Burying a carboxylate costs it its water, and a binder must offer something in return. That was the problem at this site on diphthine--ammonia ligase from a Thermoplasmata archaeon, where acidic side chains lay among aromatic rings and exposed loop backbone.

Target sequence: MDVASLISGGKDSLFASYVAMQFGWDVKYFLSVIPDDIHSCLFHGLNLHLLDLISKLTGKPVIRIESKGNEVEDLIELLKRVDVEGVVNGAVASDYQRTRFNHACKCAGKKSFTPIWHKDPEKLLELQTMAGFRFLIVASAAEGLEKWLGKEIGRENVRAFIEDCKRLRVHPCGEGGEYETFVLECPLYKGKMILREKEFVREGDFSYVILKKVDVVESF

Starting nanobody (VHH): DVQLVESGGGVVQPGGSLRLSCVASGYFYDMVRTGWYRQAPGKEREKVAHIRGSGRTSYADSAKGRFTISRDESKNTVYLQMNSLRPEDTAAYYCRAVFLQKRKSYWGQGTLVTVSS

In silico complex, binder last:
């Protein structure tokens, strides 16, 4: 089956793409909706660069659309333009996300797939790192996650991360808007990203890291 | 757009109870941390309780054991049940939504709670 996959560059969306490939599906395109929020402008230029790096490392096109305040309508228009049978998304437990993805796919005449829907959060995180995913925590609204912000999470420390999330009463997978991630290494990449320079930002309830310089190390 | 409307404030005697309501629109509860803050006259606004998008809760020390935050998913409403009220709980109470994906926080207009003998 030919599919497109909705990605943010985060662990869940890329892992959902990985699962789709394990079904034997051809993930032809990655799709990304670029937010219209002014705070997102700080990540906008960096996000575009990071999407280009994902495209290079996967060998797959990343098709993007800038949202104009109605992300569902913008997504529908994007989906009508891509030549695929179905669309994969990385929703785990958010009815908000799943309902919007399903509606957009229906309006565009595409099948909708949510392959990691309701997976056990701790098991999902362990499966991701066991599959070779390595990711950064790049944003958080959760008090006490500061020690993890900008730090790589992989097999060697995922258990410590889970235990800290539990102690802090944060959902281990970041469900419910707890934190956001960016994947530096995974099986979809022919190589990896290396974070060289970063800047930490605290803005009210939010803590996040700007990825100022990211190098690519290709592998063959 | 996110909109938050608080209600349920009023005058109550020490030891009494009140239930505050925050009716939300423009978001689903499971993507947003929602909570209550309060501001007493002459003091800074302080956290009272949060309910996270995941349903997990947290409380300020002053609220633990007396206040309970909850939500009704069908009404997109967050409640603060306040029991064993004290004069020190007299404040304007504000609903707040923290939406990480949007990098924005939103406030309600507030509801006044007065605890007096």
């Amino acid at each position: 089956m030919d599919v497109a996959s909705l990605i943010s560059g985060g662990k869940d969306s890329l892992f959902a793409s990985y699962v789709a490939m394990q079904f034997g599906w051809d993930v032809k395109y990655f799709l990304s909706v670029i937010p219209d929020d002014i705070h997102s402008c700080l990540f906008h230029g960096l996000n575009l660069h990071l999407l280009d790096l994902i495209s290079k490392l996967t060998g797959k096109p990343v098709i993007r659309i800038e949202s104009k305040g109605n992300e569902v309508e913008d997504l529908i228009e994007l989906l009508k333009r891509v030549d695929v049978e179905g669309v994969v998304n990385g929703a785990v437990a958010s009815d908000y996300q799943r309902t919007r993805f399903n509606h957009a796919c229906k309006c565009a005449g595409k099948k909708s797939f949510t392959p990691i829907w309701h997976k056990d959060p701790e098991k999902l995180l362990e499966l991701q790192t066991m599959a070779g995913f390595r990711f950064l925590i790049v944003a958080s609204a959760a008090e006490g996650l500061e020690k993890w912000l900008g730090k790589e999470i992989g097999r060697e420390n995922v258990r410590a991360f889970i235990e800290d999330c539990k102690r802090l009463r944060v959902h281990p997978c970041g469900e419910g808007g707890e934190y956001e991630t960016f994947v530096l290494e995974c099986p979809l990449y022919k190589g990896k990203m290396i974070l060289r320079e970063k800047e930490f930002v605290r803005e009210g309830d939010f803590s996040y890291v700007i990825l100022k310089k990211v190098d690519v190390v290709e592998s063959f | 757009d996110v909109q938050l409307v608080e209600s349920g404030g009023g005058v109550v005697q020490p030891g009494g109870s009140l239930r505050l309501s925050c009716v939300a629109s423009g978001y689903f509860y499971d993507m947003v941390r929602t909570g209550w803050y309060r501001q007493a006259p002459g003091k800074e606004r302080e956290k009272v309780a949060h309910i996270r998008g995941s349903g997990r809760t947290s409380y300020a020390d002053s609220a633990k054991g007396r206040f309970t935050i909850s939500r009704d998913e069908s009404k997109n409403t967050v409640y603060l049940q306040m029991n064993s009220l004290r004069p020190e709980d007299t404040a304007a109470y504000y609903c707040r939504a923290v939406f990480l994906q949007k990098r924005k926080s939103y406030w309600g207009q507030g509801t006044l709670v007065t605890v007096s003998s």

Residues are numbered sequentially along each chain, not by an antibody scheme. All structures were computed, and every statement about binding is a prediction from a modelled interface rather than a measurement.

## Round 1: S54I and K102W

The S54I, K102W variant was predicted to bind less tightly than the starting design. In CDR3, tryptophan traded the lysine's salt bridge with target E71 for packing against I34 and P35. In CDR2, I54 kept target H171 and added E175. The lost charge pair was a plausible cause, although the binder also shifted position.

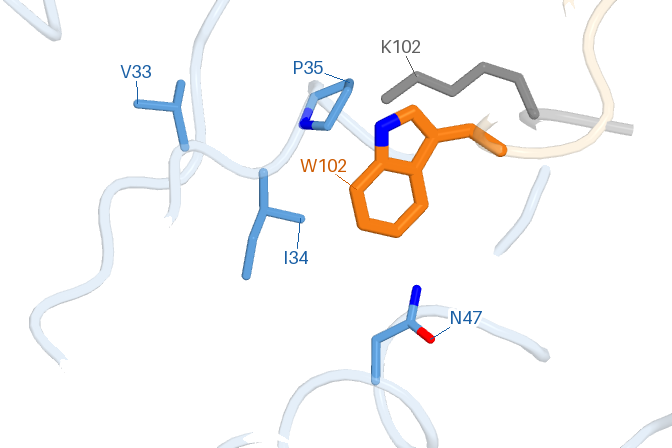
K102W beside target I34 and P35, with the old binder laid onto the new pose (old side chain gray, new orange, target blue). These views use one predicted model apiece and draw its polar contacts as dashes; the description keeps to bonds found in a majority of the models.

## Round 2: V32S and R103H

For the V32S, R103H variant, predicted binding strength fell sharply, and the binder could not be placed reliably. V32 in CDR1 had only grazed target G176, whereas R103 in CDR3 had paired with target E180. Histidine, shorter and mostly neutral, probably could not sustain that salt bridge.

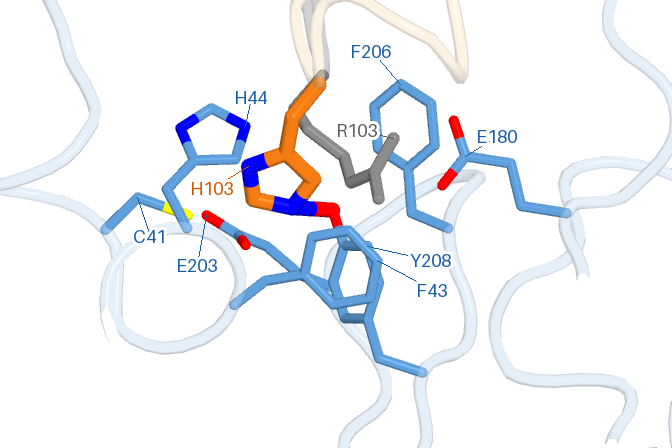
R103H with target E180, F206 and Y208.

## Round 3: R96S and L100F

Incorporating R96S and L100F in CDR3 was predicted to reduce affinity greatly, leaving no dependable model of the complex. R96 had formed a salt bridge with target D205, and L100 had nestled among target A139, S140, A141, G177, Y179, E180 and F206. Removing the charge or crowding this pocket could each have been responsible.

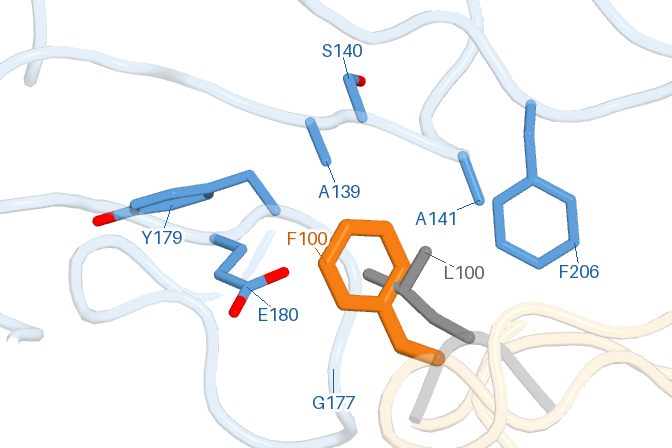
L100F among target A139, A141, Y179 and F206.

## Round 4: F28M and R33Y

The F28M, R33Y variant was expected to bind about as tightly as the starting design, which was retained. In CDR1, F28 had brushed target Y96, while methionine reached V33, E71, V72 and L75. Y33 hydrogen-bonded to target D205 but lost arginine's salt bridge there and its bond to the A141 backbone. Gains and losses may have cancelled.

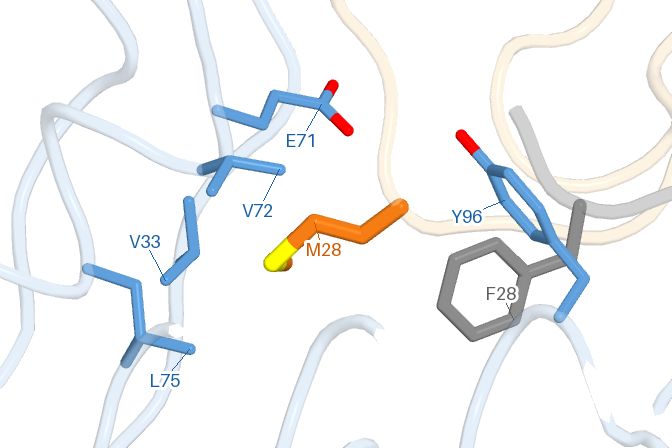
F28M near target E71, V72 and L75, with the old binder laid onto the new pose.

## Round 5: F28Y and G53S

With F28Y and G53S, computed binding strength shrank. Y28 exchanged a marginal contact for packing against target L6, E71, L75 and R100. In CDR2, S53 hydrogen-bonded to the backbone of target G176, which glycine had scarcely reached. These added contacts did not explain the decline.

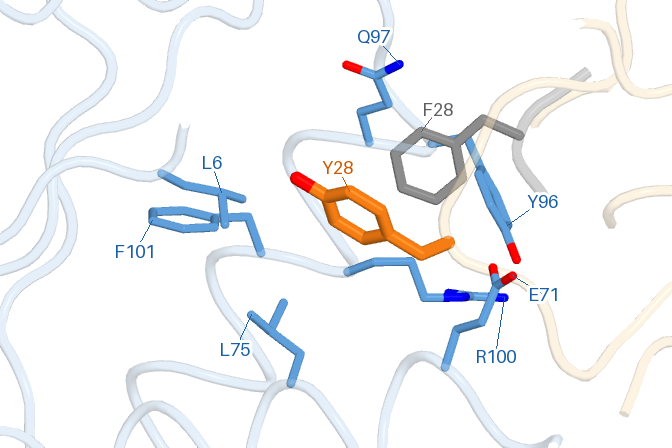
F28Y near target E71, L75 and R100, with the old binder laid onto the new pose.

## Round 6: F28A and D30R

Introducing F28A and D30R was predicted to cut affinity severely, and the binder's placement became uncertain. D30 in CDR1 had touched target S94 and bonded to the D95 backbone, despite their like charges. Arginine might have relieved that repulsion, but its bulk, or the loss of the F28 ring, perhaps cost more.

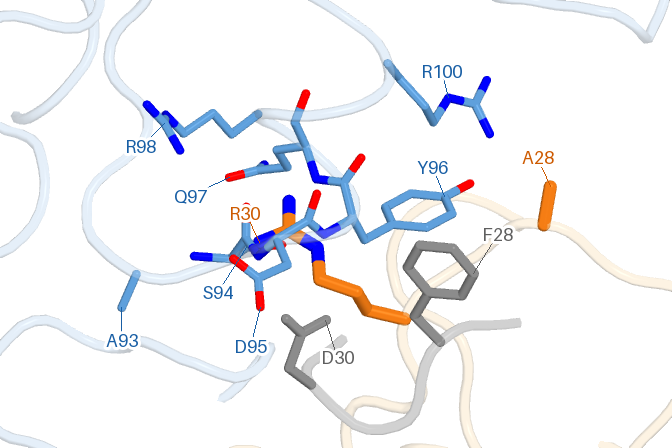
D30R and F28A near target S94, D95 and Y96, with the variant laid onto the earlier pose.

## Round 7: F99L and R103Y

The F99L, R103Y variant was predicted to bind far less tightly, with no trustworthy bound arrangement. F99 in CDR3 had made only glancing contact with target F206. As in round 2, the salt bridge to target E180 was removed, which strengthened the suspicion that position 103 needed its charge.

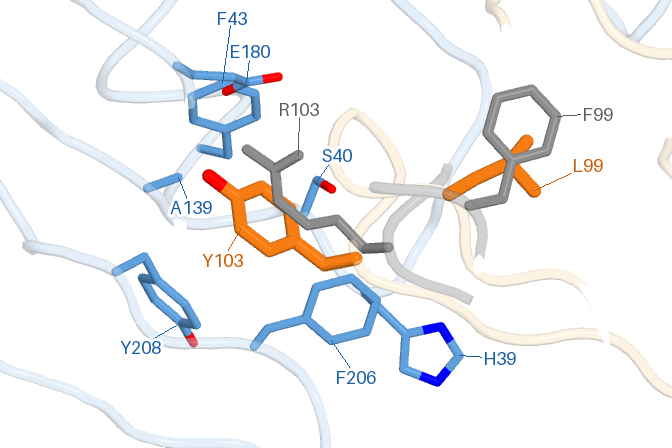
R103Y and F99L with target E180, F206 and Y208.

## Round 8: L100F and S105A

For L100F with S105A, modelled binding strength dropped steeply, and no reliable complex emerged. Alanine lacked the hydroxyl through which S105 in CDR3 had bonded to target D205. The recurrence of L100F, however, suggested that a rigid ring fitted the leucine pocket poorly.

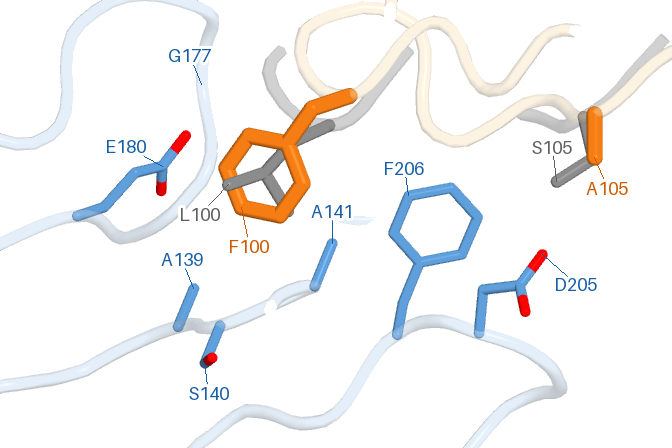
L100F and S105A with target A141, D205 and F206.

## Round 9: R52Q and V98N

Incorporating R52Q and V98N was expected to reduce affinity. In CDR2, Q52 still lay against target E178 but gave up the salt bridge. In CDR3, N98 kept target F206 and replaced packing against D205 with a hydrogen bond, which may not have repaid the loss of charge and nonpolar surface.

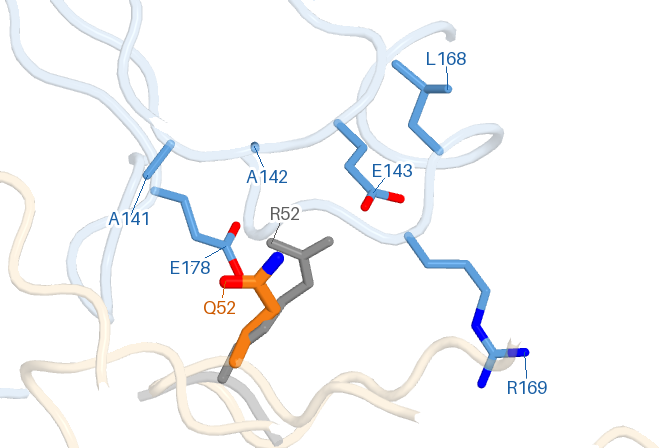
R52Q with target L168, R169 and E178.

## Round 10: S54N and L100K

The S54N, L100K variant was predicted to bind much more weakly, and its contacts could not be assigned with confidence. S54 had rested against target H171. Lysine at 100 would have put a charge into the closely packed leucine pocket, probably at a desolvation cost that target E180 could not offset.

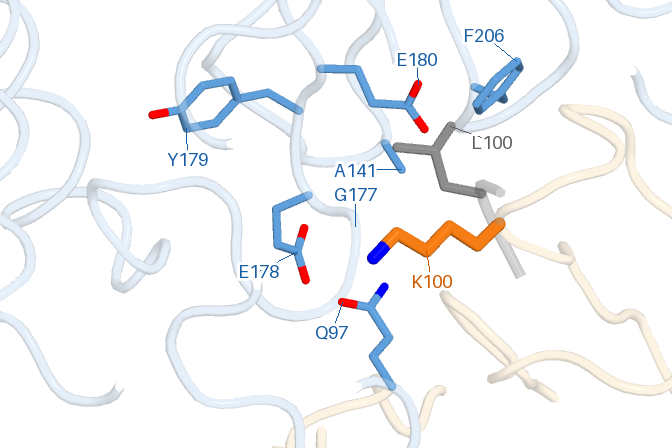
L100K among target A141, Y179, E180 and F206.

## Round 11: R52E and S54H

For the R52E, S54H variant, predicted binding strength held roughly steady, and neither substitution was kept. E52 turned the salt bridge with target E178 into a meeting of like charges. H54 moved from target H171 to pack against R169, V170 and E178, hydrogen-bonding to E178 and the R169 backbone. That network may have compensated.

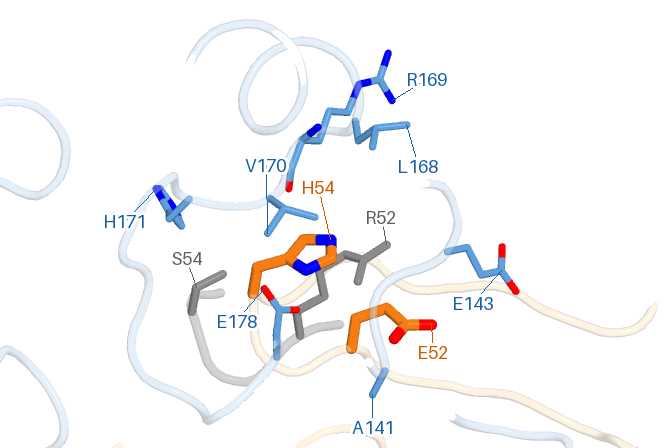
S54H and R52E with target R169, V170 and E178.

## Round 12: S54I and S58D

Incorporating S54I and S58D was predicted to boost affinity, making this the best design so far. I54 lay against target H171 as serine had, but offered more nonpolar surface. Position 58 in CDR2 had no lasting target contact before or after. Binder V32 gained a backbone-to-backbone hydrogen bond with target G176, so better seating may have helped, though neither substitution could be credited alone.

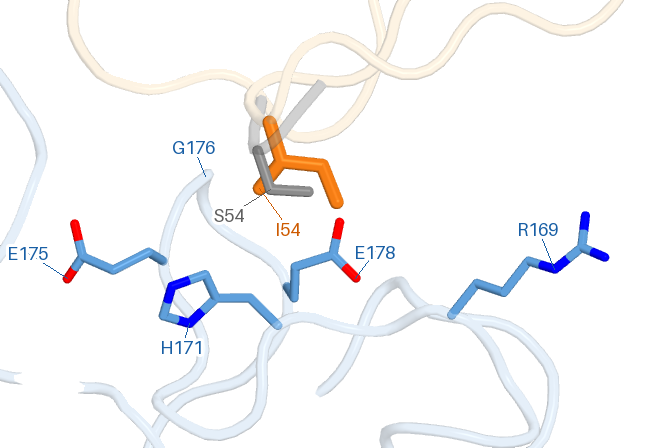
S54I with target H171, E175 and G176.

## Round 13: V32T and R56V

The V32T, R56V variant was predicted to bind more tightly than the round 12 design, and both substitutions were carried forward. V32 had packed against target A141 and G177. Threonine, similar in shape, hydrogen-bonded to the G177 backbone and touched E178. In CDR2, V56 kept contact with target R169 without arginine's repulsion.

Binder R33 and R52 also gained bonds to the backbones of target D205 and L168, respectively, although R52 now approached the positive R169. Either substitution could have supplied the benefit.

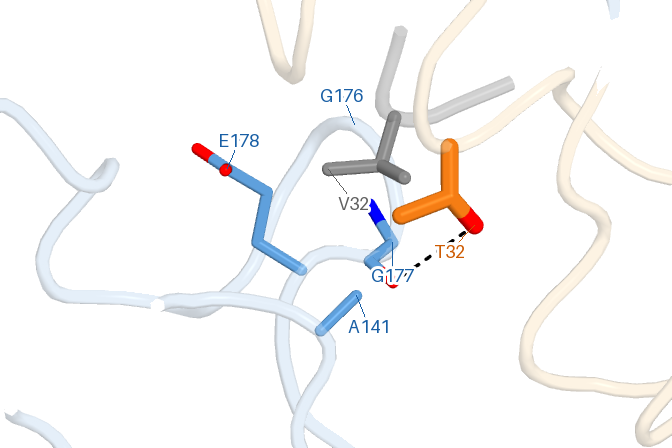
V32T with target G176, G177 and E178.

## Round 14: M31V and K102W

With M31V and K102W, computed binding strength fell far below that of the round 13 design. Position 31 in CDR1 hardly reached target G176 either way. K102 had by now formed salt bridges with target D36, D37 and E71, whereas tryptophan merely leaned on P35. Binder R52 also lost contacts. Together with round 1, this pointed to a need for positive charge at 102.

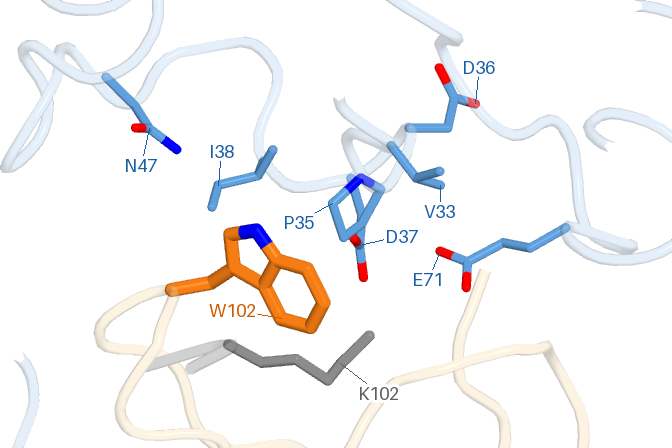
K102W with target P35, D36, D37 and E71.

## Round 15: Q101S and S105V

Adding Q101S and S105V was predicted to leave affinity about the same, so the round 13 design stayed. In CDR3, S101 lost glutamine's packing against target E180 but kept the backbone hydrogen bond. V105 packed against target D205 instead of bonding to it, suggesting that the hydroxyl was dispensable. Elsewhere, binder N76 gained contact with target Y96, and binder D58 lost a salt bridge it had acquired with target R169.

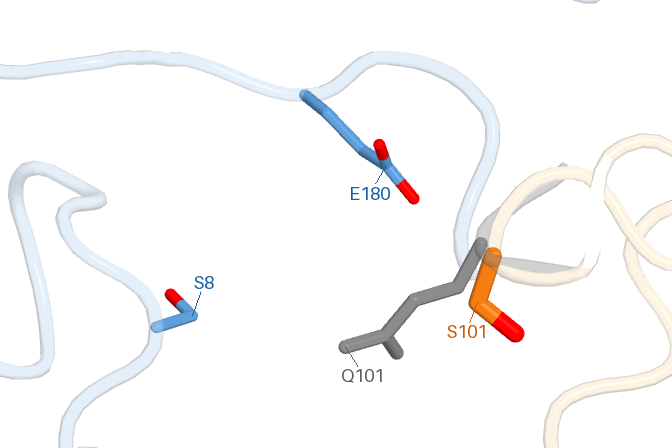
Q101S with target S8 and E180.

## Round 16: T34I and Q101S

The T34I, Q101S variant was expected to bind less tightly than the best design so far. Position 34 in CDR1 made no sustained target contact in either form. This time S101 lost the backbone bond to target E180, and binder R33, R52 and K102 each lost a contact. Since Q101S had been tolerated before, isoleucine may have disturbed the loops indirectly.

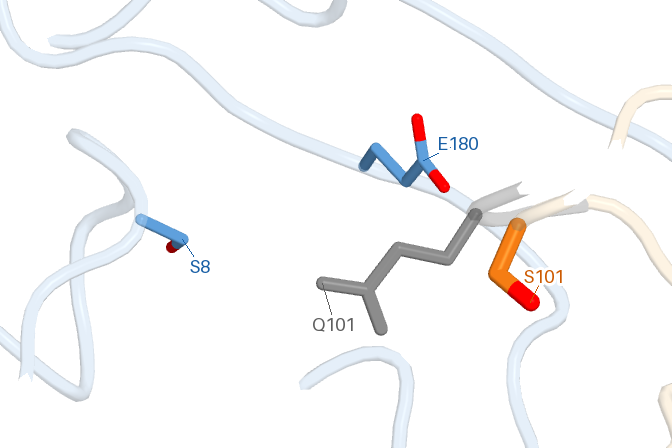
Q101S shown with target residues S8 and E180.

## Round 17: D30L and Q101S

For the D30L, Q101S variant, predicted binding strength persisted, and the pair was not adopted. L30 packed against target G176, shedding both a hydrogen bond to S94 and a repulsion from E175, possibly an even trade. S101 preserved the backbone bond to target E180.

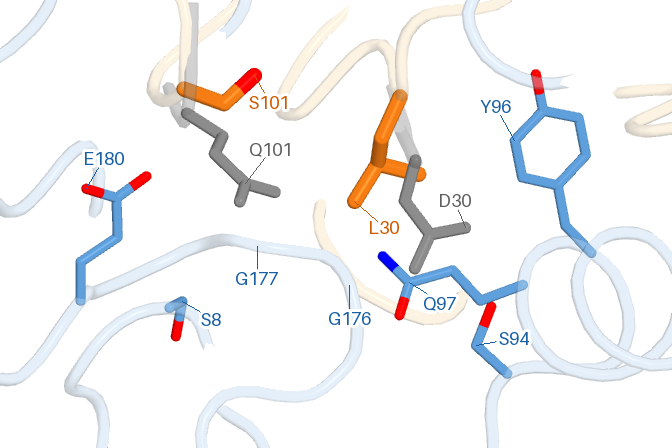
D30L and Q101S with target S94, G176 and E180.

## The design and its target

The best design overall came from round 13 and carried V32T, S54I, R56V and S58D. It was predicted to bind far better than the start, with moderate confidence in the modelled interface.

Final sequence: DVQLVESGGGVVQPGGSLRLSCVASGYFYDMTRTGWYRQAPGKEREKVAHIRGIGVTDYADSAKGRFTISRDESKNTVYLQMNSLRPEDTAAYYCRAVFLQKRKSYWGQGTLVTVSS

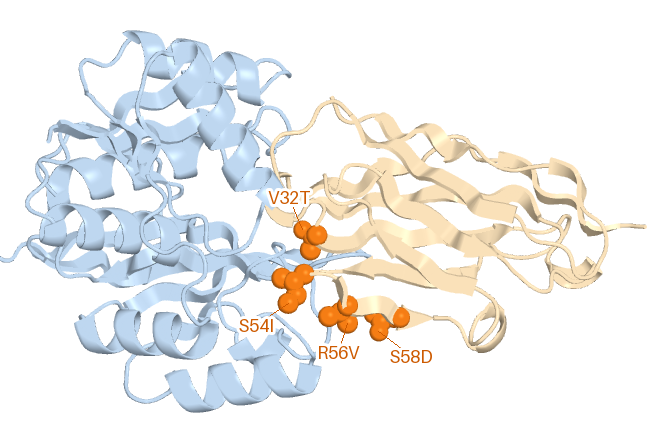
The final complex, with the target pale blue, the binder pale orange and the substituted side chains as orange spheres.

Because substitutions came in pairs, single-position lessons remain inferences. The predictions favored a CDR3 with leucine at 100, in the pocket by target A141, Y179 and F206, flanked by positive charges: K102 for target D36, D37 and E71, and R103 for target E180. Binder R33 and R96 paired with target D205, and binder R52 with target E178, though new contacts apparently could offset losses at 33 and 52.

Around this core, the predictions favored a small hydrogen-bonding side chain at 32, aliphatic ones at 54 and 56, and an acid at 58 facing target R169. Binder positions 30, 101 and 105 tolerated some change. The changes to avoid, by these predictions, were an aromatic ring or a charge at 100, and any trade of the salt bridges at 102 and 103 for aromatic side chains.